# Designing a minibinder for a PepSY-like protein

The target is a putative beta-lactamase-inhibitor-like PepSY-like domain-containing protein from Pseudomonadota.

Target sequence: MKPYYLITTIFAAFMATVGQANAEEKALSKHEVPKAVIEAFEKAHPNAKGVKFEEETFEGKKAYEAEYKEHGKEYEFLYGADGVLLQTEETIDAKTLPQPVVEAISKAYPKATIKEAEKVMKPDGTVTGYEVEIRTEGKKLEIELDTSGKILKTERE

Starting binder sequence: DEEESEEEQKKREEVQFFLNNYERVMKKLRAAEAAAGGGGSEEDLATIKQLKERAPFFYRNYEEALEELQ

Computed backbone of the complex, before any changes:
């Protein structure tokens, strides 16, 4: 039997569960990341360890995410190819989610349990929304919400 | 205390968070049921239905957090 990659979907013949890759994100090695991004990230986070990089699409353009964990929290930093910071995300405790966000999830996904939560911020630290990972009916979903609890996107993980 | 890790303390706080939300929703549900008196307008019944659907969400999350703490 021939391997998946004969389907011309590179390794992404695994759109099911394998690799958990989707068409919107691609893991990168450090040398595949634009130099401007590496310079900006390392200047801002000189002590970060175990940094992972990904390429994704943000507002119709390629963007680059640097991610690391520290003291049990995950931090993500999204850059344009020119090294300009576009967005940050950081793990939060579910108890810090705004009530409108928790209630929106409880209403839309009454059978769910919350597994992880992150706040999403502009570069200046202004919170713009939340990403909440839930498990419901045997599936894991990622729910994106604004600060008022409006669901902006739901994505299977 | 030194026996409780930072992770366990955060989980305990999460347990309490979901329990408090459950109790809050249940209090609203009991009040809505009492105000409707077993009948009520279409709007009253919709409110009761919504609260009945949301309460299990909070209780389930409380139970899962509690189980993970143990």
């Amino acid at each position: 039997m021939k391997p998946y990659y004969l389907i011309t979907t590179i390794f992404a013949a695994f759109m099911a569960t394998v690799g958990q890759a989707n068409a919107e994100e691609k893991a990168l090695s450090k040398h595949e990341v634009p130099k401007a991004v590496i310079e900006a990230f390392e200047k801002a986070h000189p002590n970060a360890k175990g940094v992972k990089f990904e390429e994704e699409t943000f507002e119709g353009k390629k963007a680059y995410e640097a991610e690391y964990k520290e003291h049990g929290k995950e931090y993500e930093f999204l850059y344009g190819a020119d090294g300009v910071l576009l967005q940050t995300e950081e793990t939060i405790d579910a108890k810090t989610l705004p009530q409108p966000v928790v209630e929106a999830i409880s209403k839309a996904y009454p059978k769910a349990t919350i597994k992880e939560a992150e706040k999403v911020m502009k570069p200046d630290g202004t919170v713009t929304g939340y990403e909440v990972e839930i498990r419901t009916e045997g599936k894991k979903l990622e729910i994106e919400l604004d600060t008022s609890g409006k669901i902006l996107k739901t994505e299977r993980e | 205390d030194e026996e409780e890790s930072e992770e366990e303390q955060k989980k305990r706080e999460e347990v309490q968070f979901f329990l408090n939300n459950y109790e809050r929703v249940m209090k609203k549900l009991r009040a809505a049921e009492a105000a409707a008196g077993g009948g009520g307008s279409e709007e009253d019944l919709a409110t009761i239905k919504q609260l009945k659907e949301r309460a299990p969400f909070f209780y389930r999350n409380y139970e899962e957090a509690l189980e993970e703490l143990q």

All structures and binding changes here are computed rather than measured, and reflect how a structure prediction model judges each variant's interface.

## 1. What do F58S and N61W do to the binder?

Predicted binding is greatly reduced, and the starting sequence remains the working design, the best so far. In the binder's second helix, F58 rests against target V102 and S106, while N61 hydrogen-bonds to the backbone of target A112 and I114 and touches T113. Serine gives up the aromatic surface, and tryptophan puts a bulky ring where a small amide fitted. The model cannot place this variant reliably, and either replacement could be responsible.

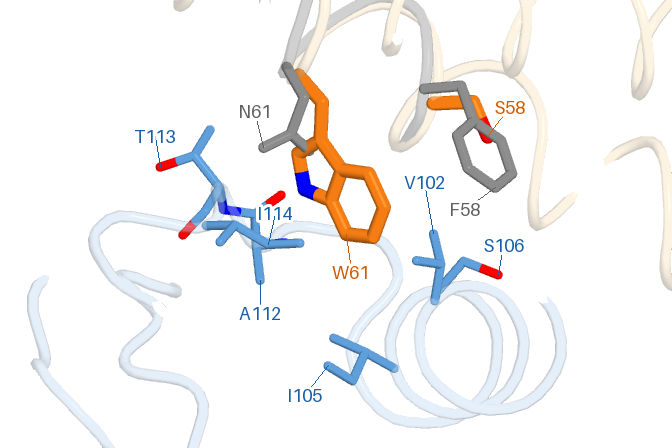
F58S and N61W laid onto the earlier pose near target V102, S106, A112 and I114, with old side chains gray, new ones orange and target residues blue. The close-ups each come from a single predicted structure, whose polar contacts are dashed; some don't hold up in repeat predictions, and the text doesn't count them.

## 2. How does the binder fare with R54Q and F57N?

It is far less likely to bind, by the model, and neither replacement is kept. Binder R54 forms a salt bridge with target E103, hydrogen-bonds to S106 and lies against K107. Binder F57 nestles among target I105, S106, P110, A112 and I114, a largely nonpolar patch that asparagine would probably fill poorly. No dependable pose emerges, and this trial cannot separate the two effects.

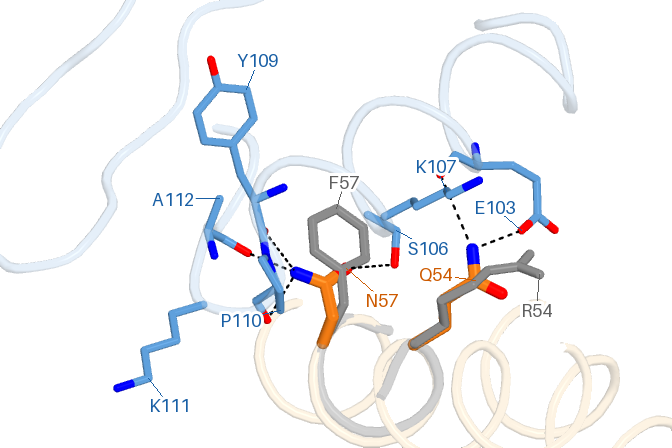
R54Q and F57N beside target E103, S106, K107, P110 and A112.

## 3. What follows from N21S?

Predicted affinity decreases, so asparagine stays. From the binder's first helix, N21 hydrogen-bonds to target Q99, whereas serine makes no lasting contact. Serine can also form hydrogen bonds, but is probably too short to reach this partner.

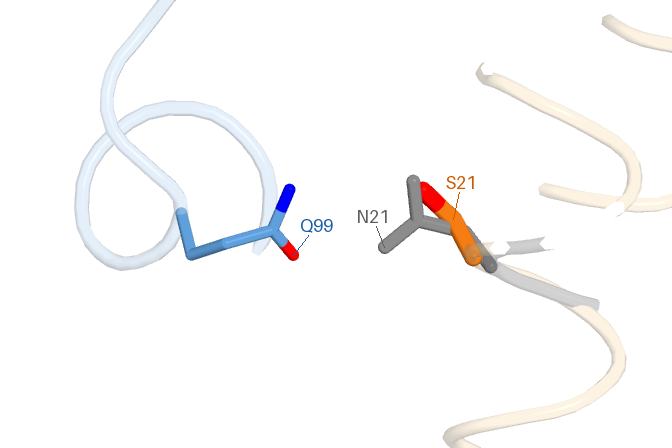
N21S and target Q99.

## 4. What is the effect of F18I?

This replacement is expected to reduce affinity sharply and is dropped. F18, in the binder's first helix, leans on target I114, and with isoleucine the model finds no convincing arrangement of the complex. Both side chains are hydrophobic, so the ring's reach and flat shape seem to matter. Isoleucine's branching close to the backbone may also suit the helix less well.

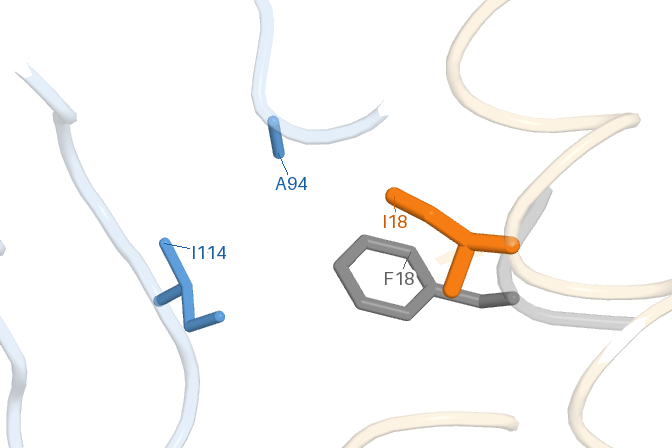
F18I laid onto the earlier pose near target A94 and I114.

## 5. Where does E14Q leave the binder?

Predicted binding is essentially unchanged, and the working design keeps E14. This first-helix glutamate has no consistent contact with the target, and glutamine only grazes target A94. The negative charge appears to matter little here.

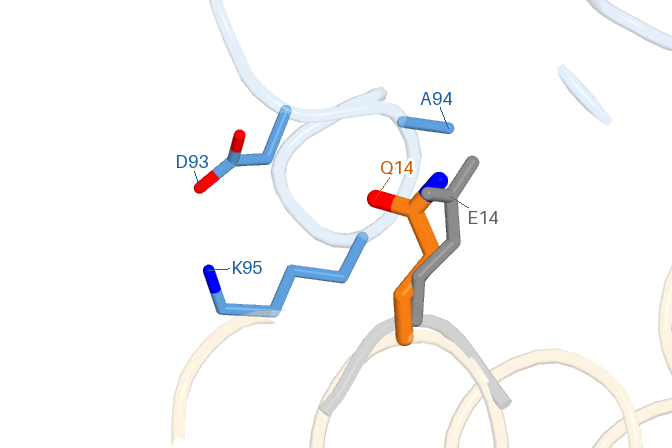
E14Q near target D93, A94 and K95.

## 6. What does V15A do?

Predicted affinity increases, and V15A enters the working design. Neither valine nor alanine at this first-helix position holds a contact with the target, but binder F18 now also rests on target A94. Alanine favors helices more than valine does, so it may steady the segment carrying F17 and F18, which would make the benefit indirect.

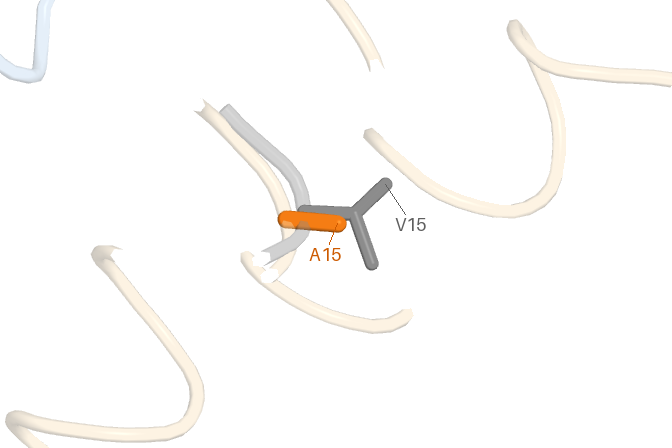
V15A, with no target residue close enough to be drawn.

## 7. How does the binder respond to D44Q?

The model finds it about as likely to bind as before, and D44 stays. Neither side chain at this second-helix position engages the target, which fits the indifference to losing a charge.

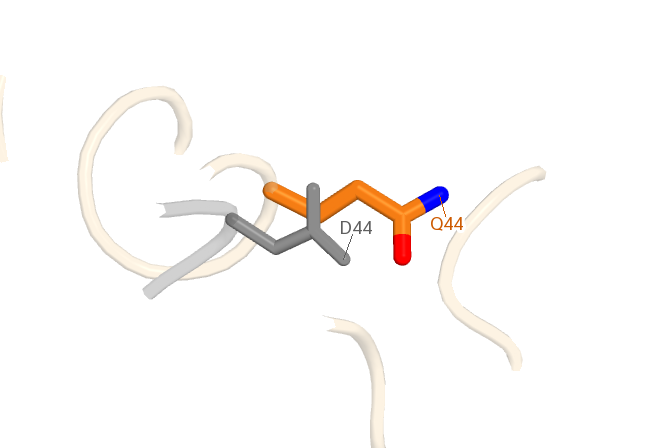
D44Q, with no target residue near enough to show.

## 8. What happens with F17E and F58N?

Predicted affinity decreases steeply, and both phenylalanines are retained. Binder F17 covers target A94, K95 and V102, while binder F58 meets V102 and S106 from the other helix. Glutamate might seem a partner for K95, but these replacements put polar groups where rings shielded the nonpolar V102. That probably explains why no trustworthy pose is found, although each replacement's share is unknown.

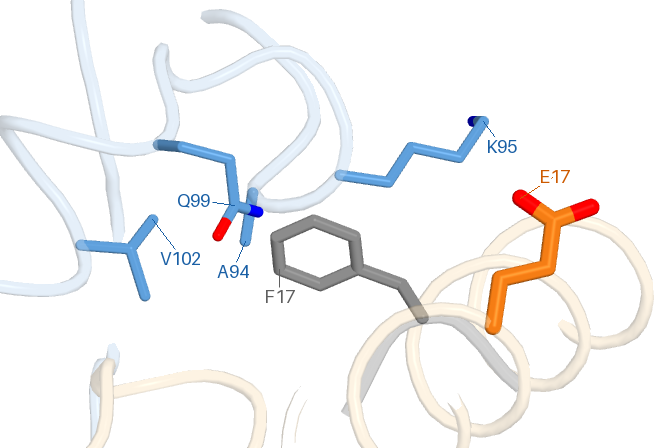
F17E laid onto the earlier pose near target A94, K95, Q99 and V102.

## 9. What comes of N21R and E68M?

The pair is expected to reduce affinity greatly and is set aside. Binder R21 lies against target Q99 and forms a salt bridge with E103, but lacks asparagine's hydrogen bond to Q99. Binder E68, paired with target K115 at the start, has no stable contact in the working design, and methionine makes none either.

Elsewhere, binder F17 loses target A94 and V102, and binder Q50 loses target K107. The long arginine may shift the binder, though it is not tested alone. A new salt bridge is no guarantee of a better interface.

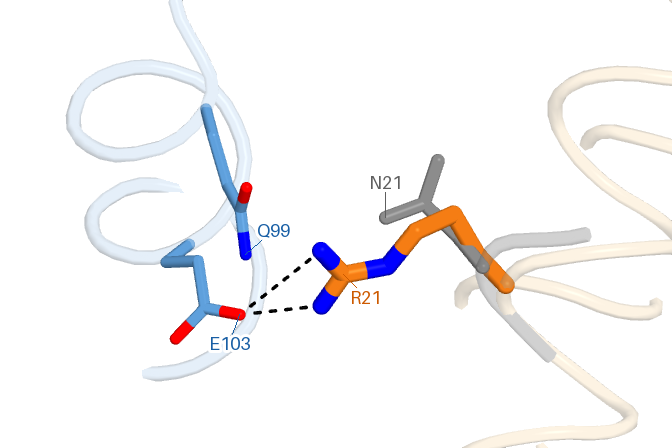
N21R beside target Q99 and E103.

## 10. What do F57K and R60A do together?

Predicted binding is much reduced, so the working design stands. Lysine brings a charge to the nonpolar target patch occupied by binder F57. Alanine removes the side chain of binder R60, which hydrogen-bonds to the backbone of target P110 and K111 and lies along K111 and T113. Either loss could explain why the model settles on no clear pose.

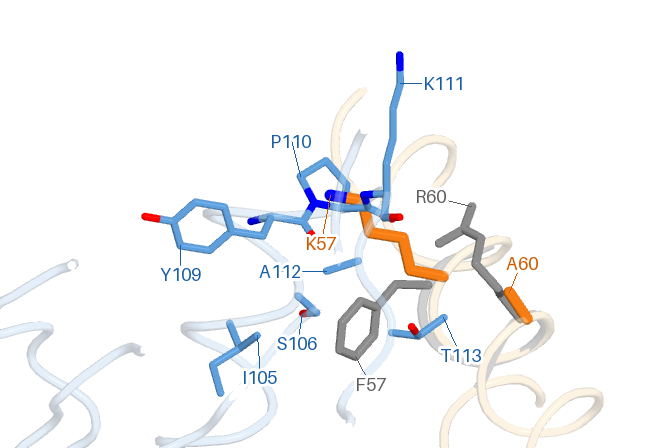
F57K and R60A laid onto the earlier pose near target I105, P110, K111, A112 and T113.

## 11. How do E53Y and F57L affect the binder?

By the model, binding becomes far less likely, and the pair is discarded. Binder E53 only brushes target P110, and tyrosine adds bulk there. Leucine keeps binder position 57 hydrophobic but offers less surface than the ring. The variant cannot be positioned with confidence, leaving crowding at 53 and poor filling at 57 both plausible.

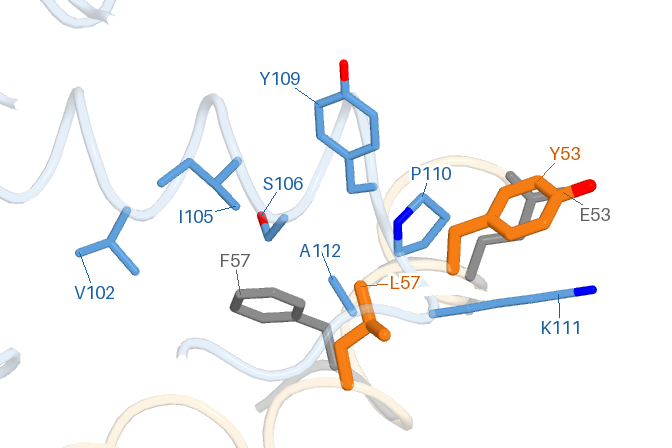
E53Y and F57L laid onto the earlier pose near target I105, S106, P110 and A112.

## 12. What is the result of F57T and E64A?

Predicted affinity decreases substantially, and neither is carried forward. Binder T57 hydrogen-bonds to the backbone of target P110 and touches K111, but gives up the ring's broad packing. Alanine loses binder E64's hydrogen bond to target T113 and salt bridge with K115. Binder F18, N21 and R60 also lose contacts with target A94, Q99 and K111, respectively.

The replacements of F57 all coincide with large predicted losses. This suggests the ring is important, though each comes with a second change.

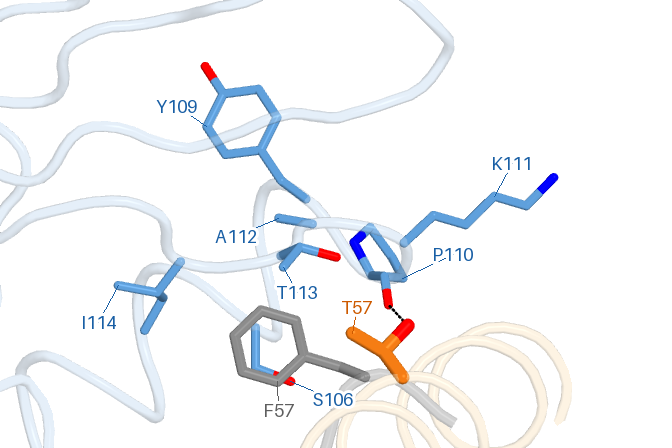
F57T near target S106, P110, K111, A112 and I114.

## 13. What does Q50E do?

Predicted affinity stays about level, and Q50 remains. Glutamine and glutamate at this second-helix position both lie against target K107, with no salt bridge appearing despite the opposite charges. Binder E64 also stops packing against target T113, with little apparent net effect.

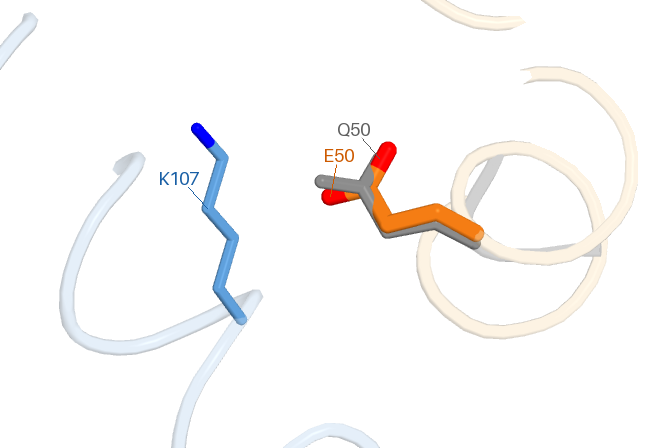
Q50E beside target K107.

## 14. How does the binder fare with E68K?

Predicted binding is effectively unchanged, so the working design keeps E68. Neither residue, near the binder's C terminus, stays in contact with the target. Tolerance of a charge reversal suggests that the starting salt bridge to target K115 is dispensable, and that N21R is the likelier cause of the loss in trial 9.

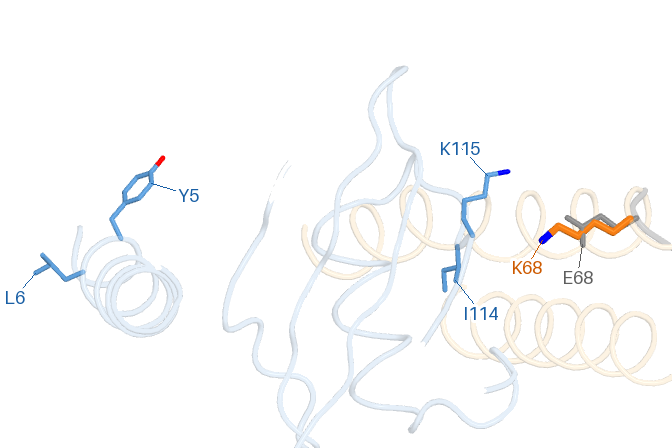
E68K with target Y5, L6, I114 and K115.

## 15. What follows from R54Q and E63L?

Together they are expected to enhance affinity, and both join the working design. Binder Q54 trades arginine's salt bridge with target E103 for hydrogen bonds to E103 and S106, while still lying against S106 and K107. A neutral amide may suit a spot flanked by both charges. Binder position 63 is out of contact before and after, though leucine could support the helix, so the credit cannot be assigned.

Binder F18 loses its contact with target A94, which thus seems inessential. With R54Q tolerated here, F57N becomes the main suspect in trial 2.

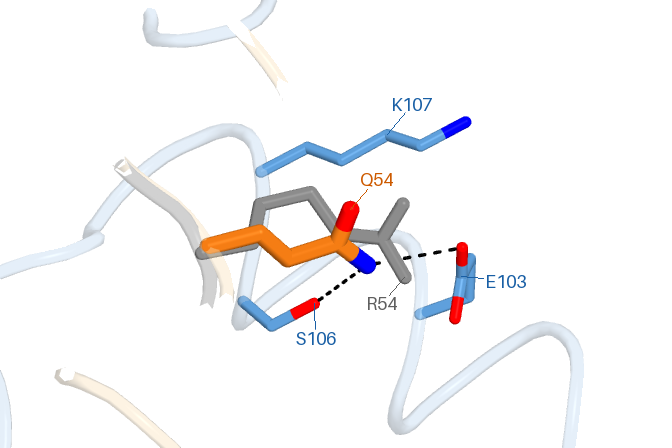
R54Q beside target E103, S106 and K107.

## 16. What happens with E53G and P56A?

Predicted binding is improved, and the working design takes both. Binder G53 skims target P110 much as glutamate did, and binder A56 now lightly touches it too. Such slight contacts do not explain the gain. Removing proline may regularize the helix just before F57, or glycine may leave more room beside the target loop, but neither replacement is tested alone.

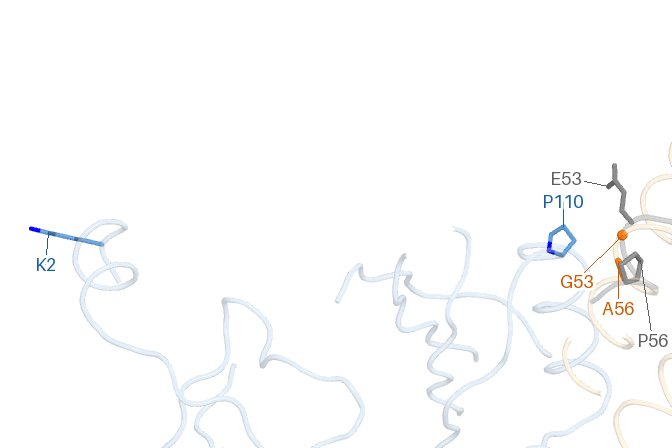
E53G and P56A with target K2 and P110.

## 17. What do Q50L and N61Q do?

The binder is much less likely to bind, by the model, and both are rejected. Leucine removes the polar group of binder Q50 beside target K107. Glutamine keeps the amide of binder N61 but extends it by a carbon, which may spoil the hydrogen bonds to the backbone of target A112 and I114. No reliable pose is available to check this. Position 50 tolerates glutamate and both variants at 61 fare badly, so N61Q is the likelier cause, though unproven.

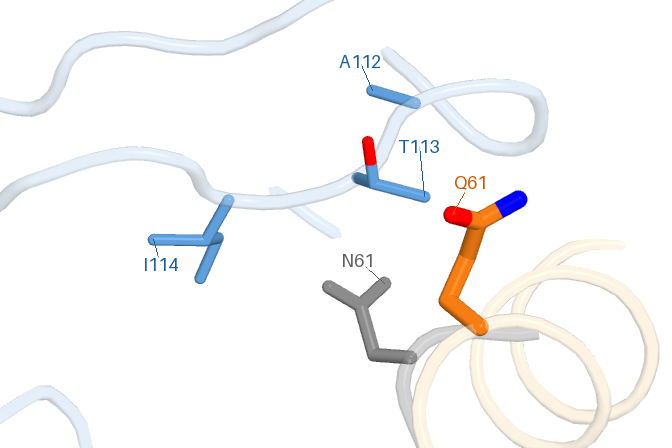
N61Q laid onto the earlier pose near target A112, T113 and I114.

## What this target wants from a binder

The best design overall comes from trial 16 and carries V15A, E53G, R54Q, P56A and E63L. Its interface is modelled with confidence, and its predicted binding is greatly improved over the start.

Final binder sequence: DEEESEEEQKKREEAQFFLNNYERVMKKLRAAEAAAGGGGSEEDLATIKQLKGQAAFFYRNYLEALEELQ

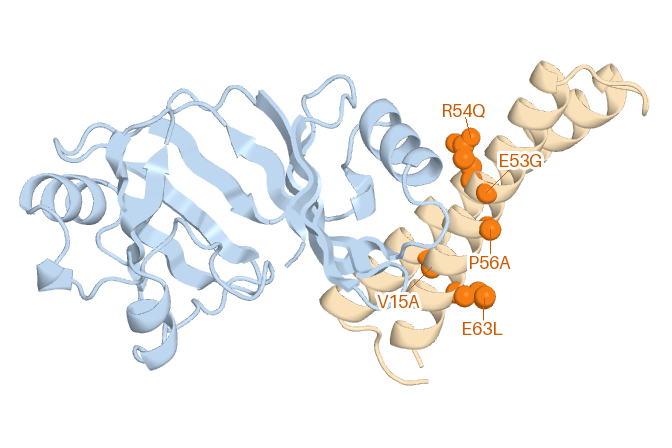
The final complex, with the target pale blue, the binder pale orange and side chains that differ from the start as orange spheres.

The predictions favor an aromatic center: binder F17 on target K95 and V102, F18 on I114, F58 on V102 and S106, and F57 among I105, S106, P110, A112 and I114. Only F18 is tested alone, but every variant that replaces one of these rings fares much worse.

Around that center, the model favors amides of suitable length: binder N21 for target Q99, Q54 for E103 and S106, and N61 for the backbone of A112 and I114. Binder R60 bonds to the backbone of target P110, while binder E13, R24 and E64 pair with target K95, E103 and K115, although their individual contributions are untested.

Beside the interface, the predictions favor alanine at binder position 15 and the combination of G53 and A56, while the charge changes tried at 14, 44, 50 and 68 make little difference. They argue against shrinking the rings or making them polar, resizing N21 or N61, and trading nonpolar packing for a new hydrogen bond or salt bridge.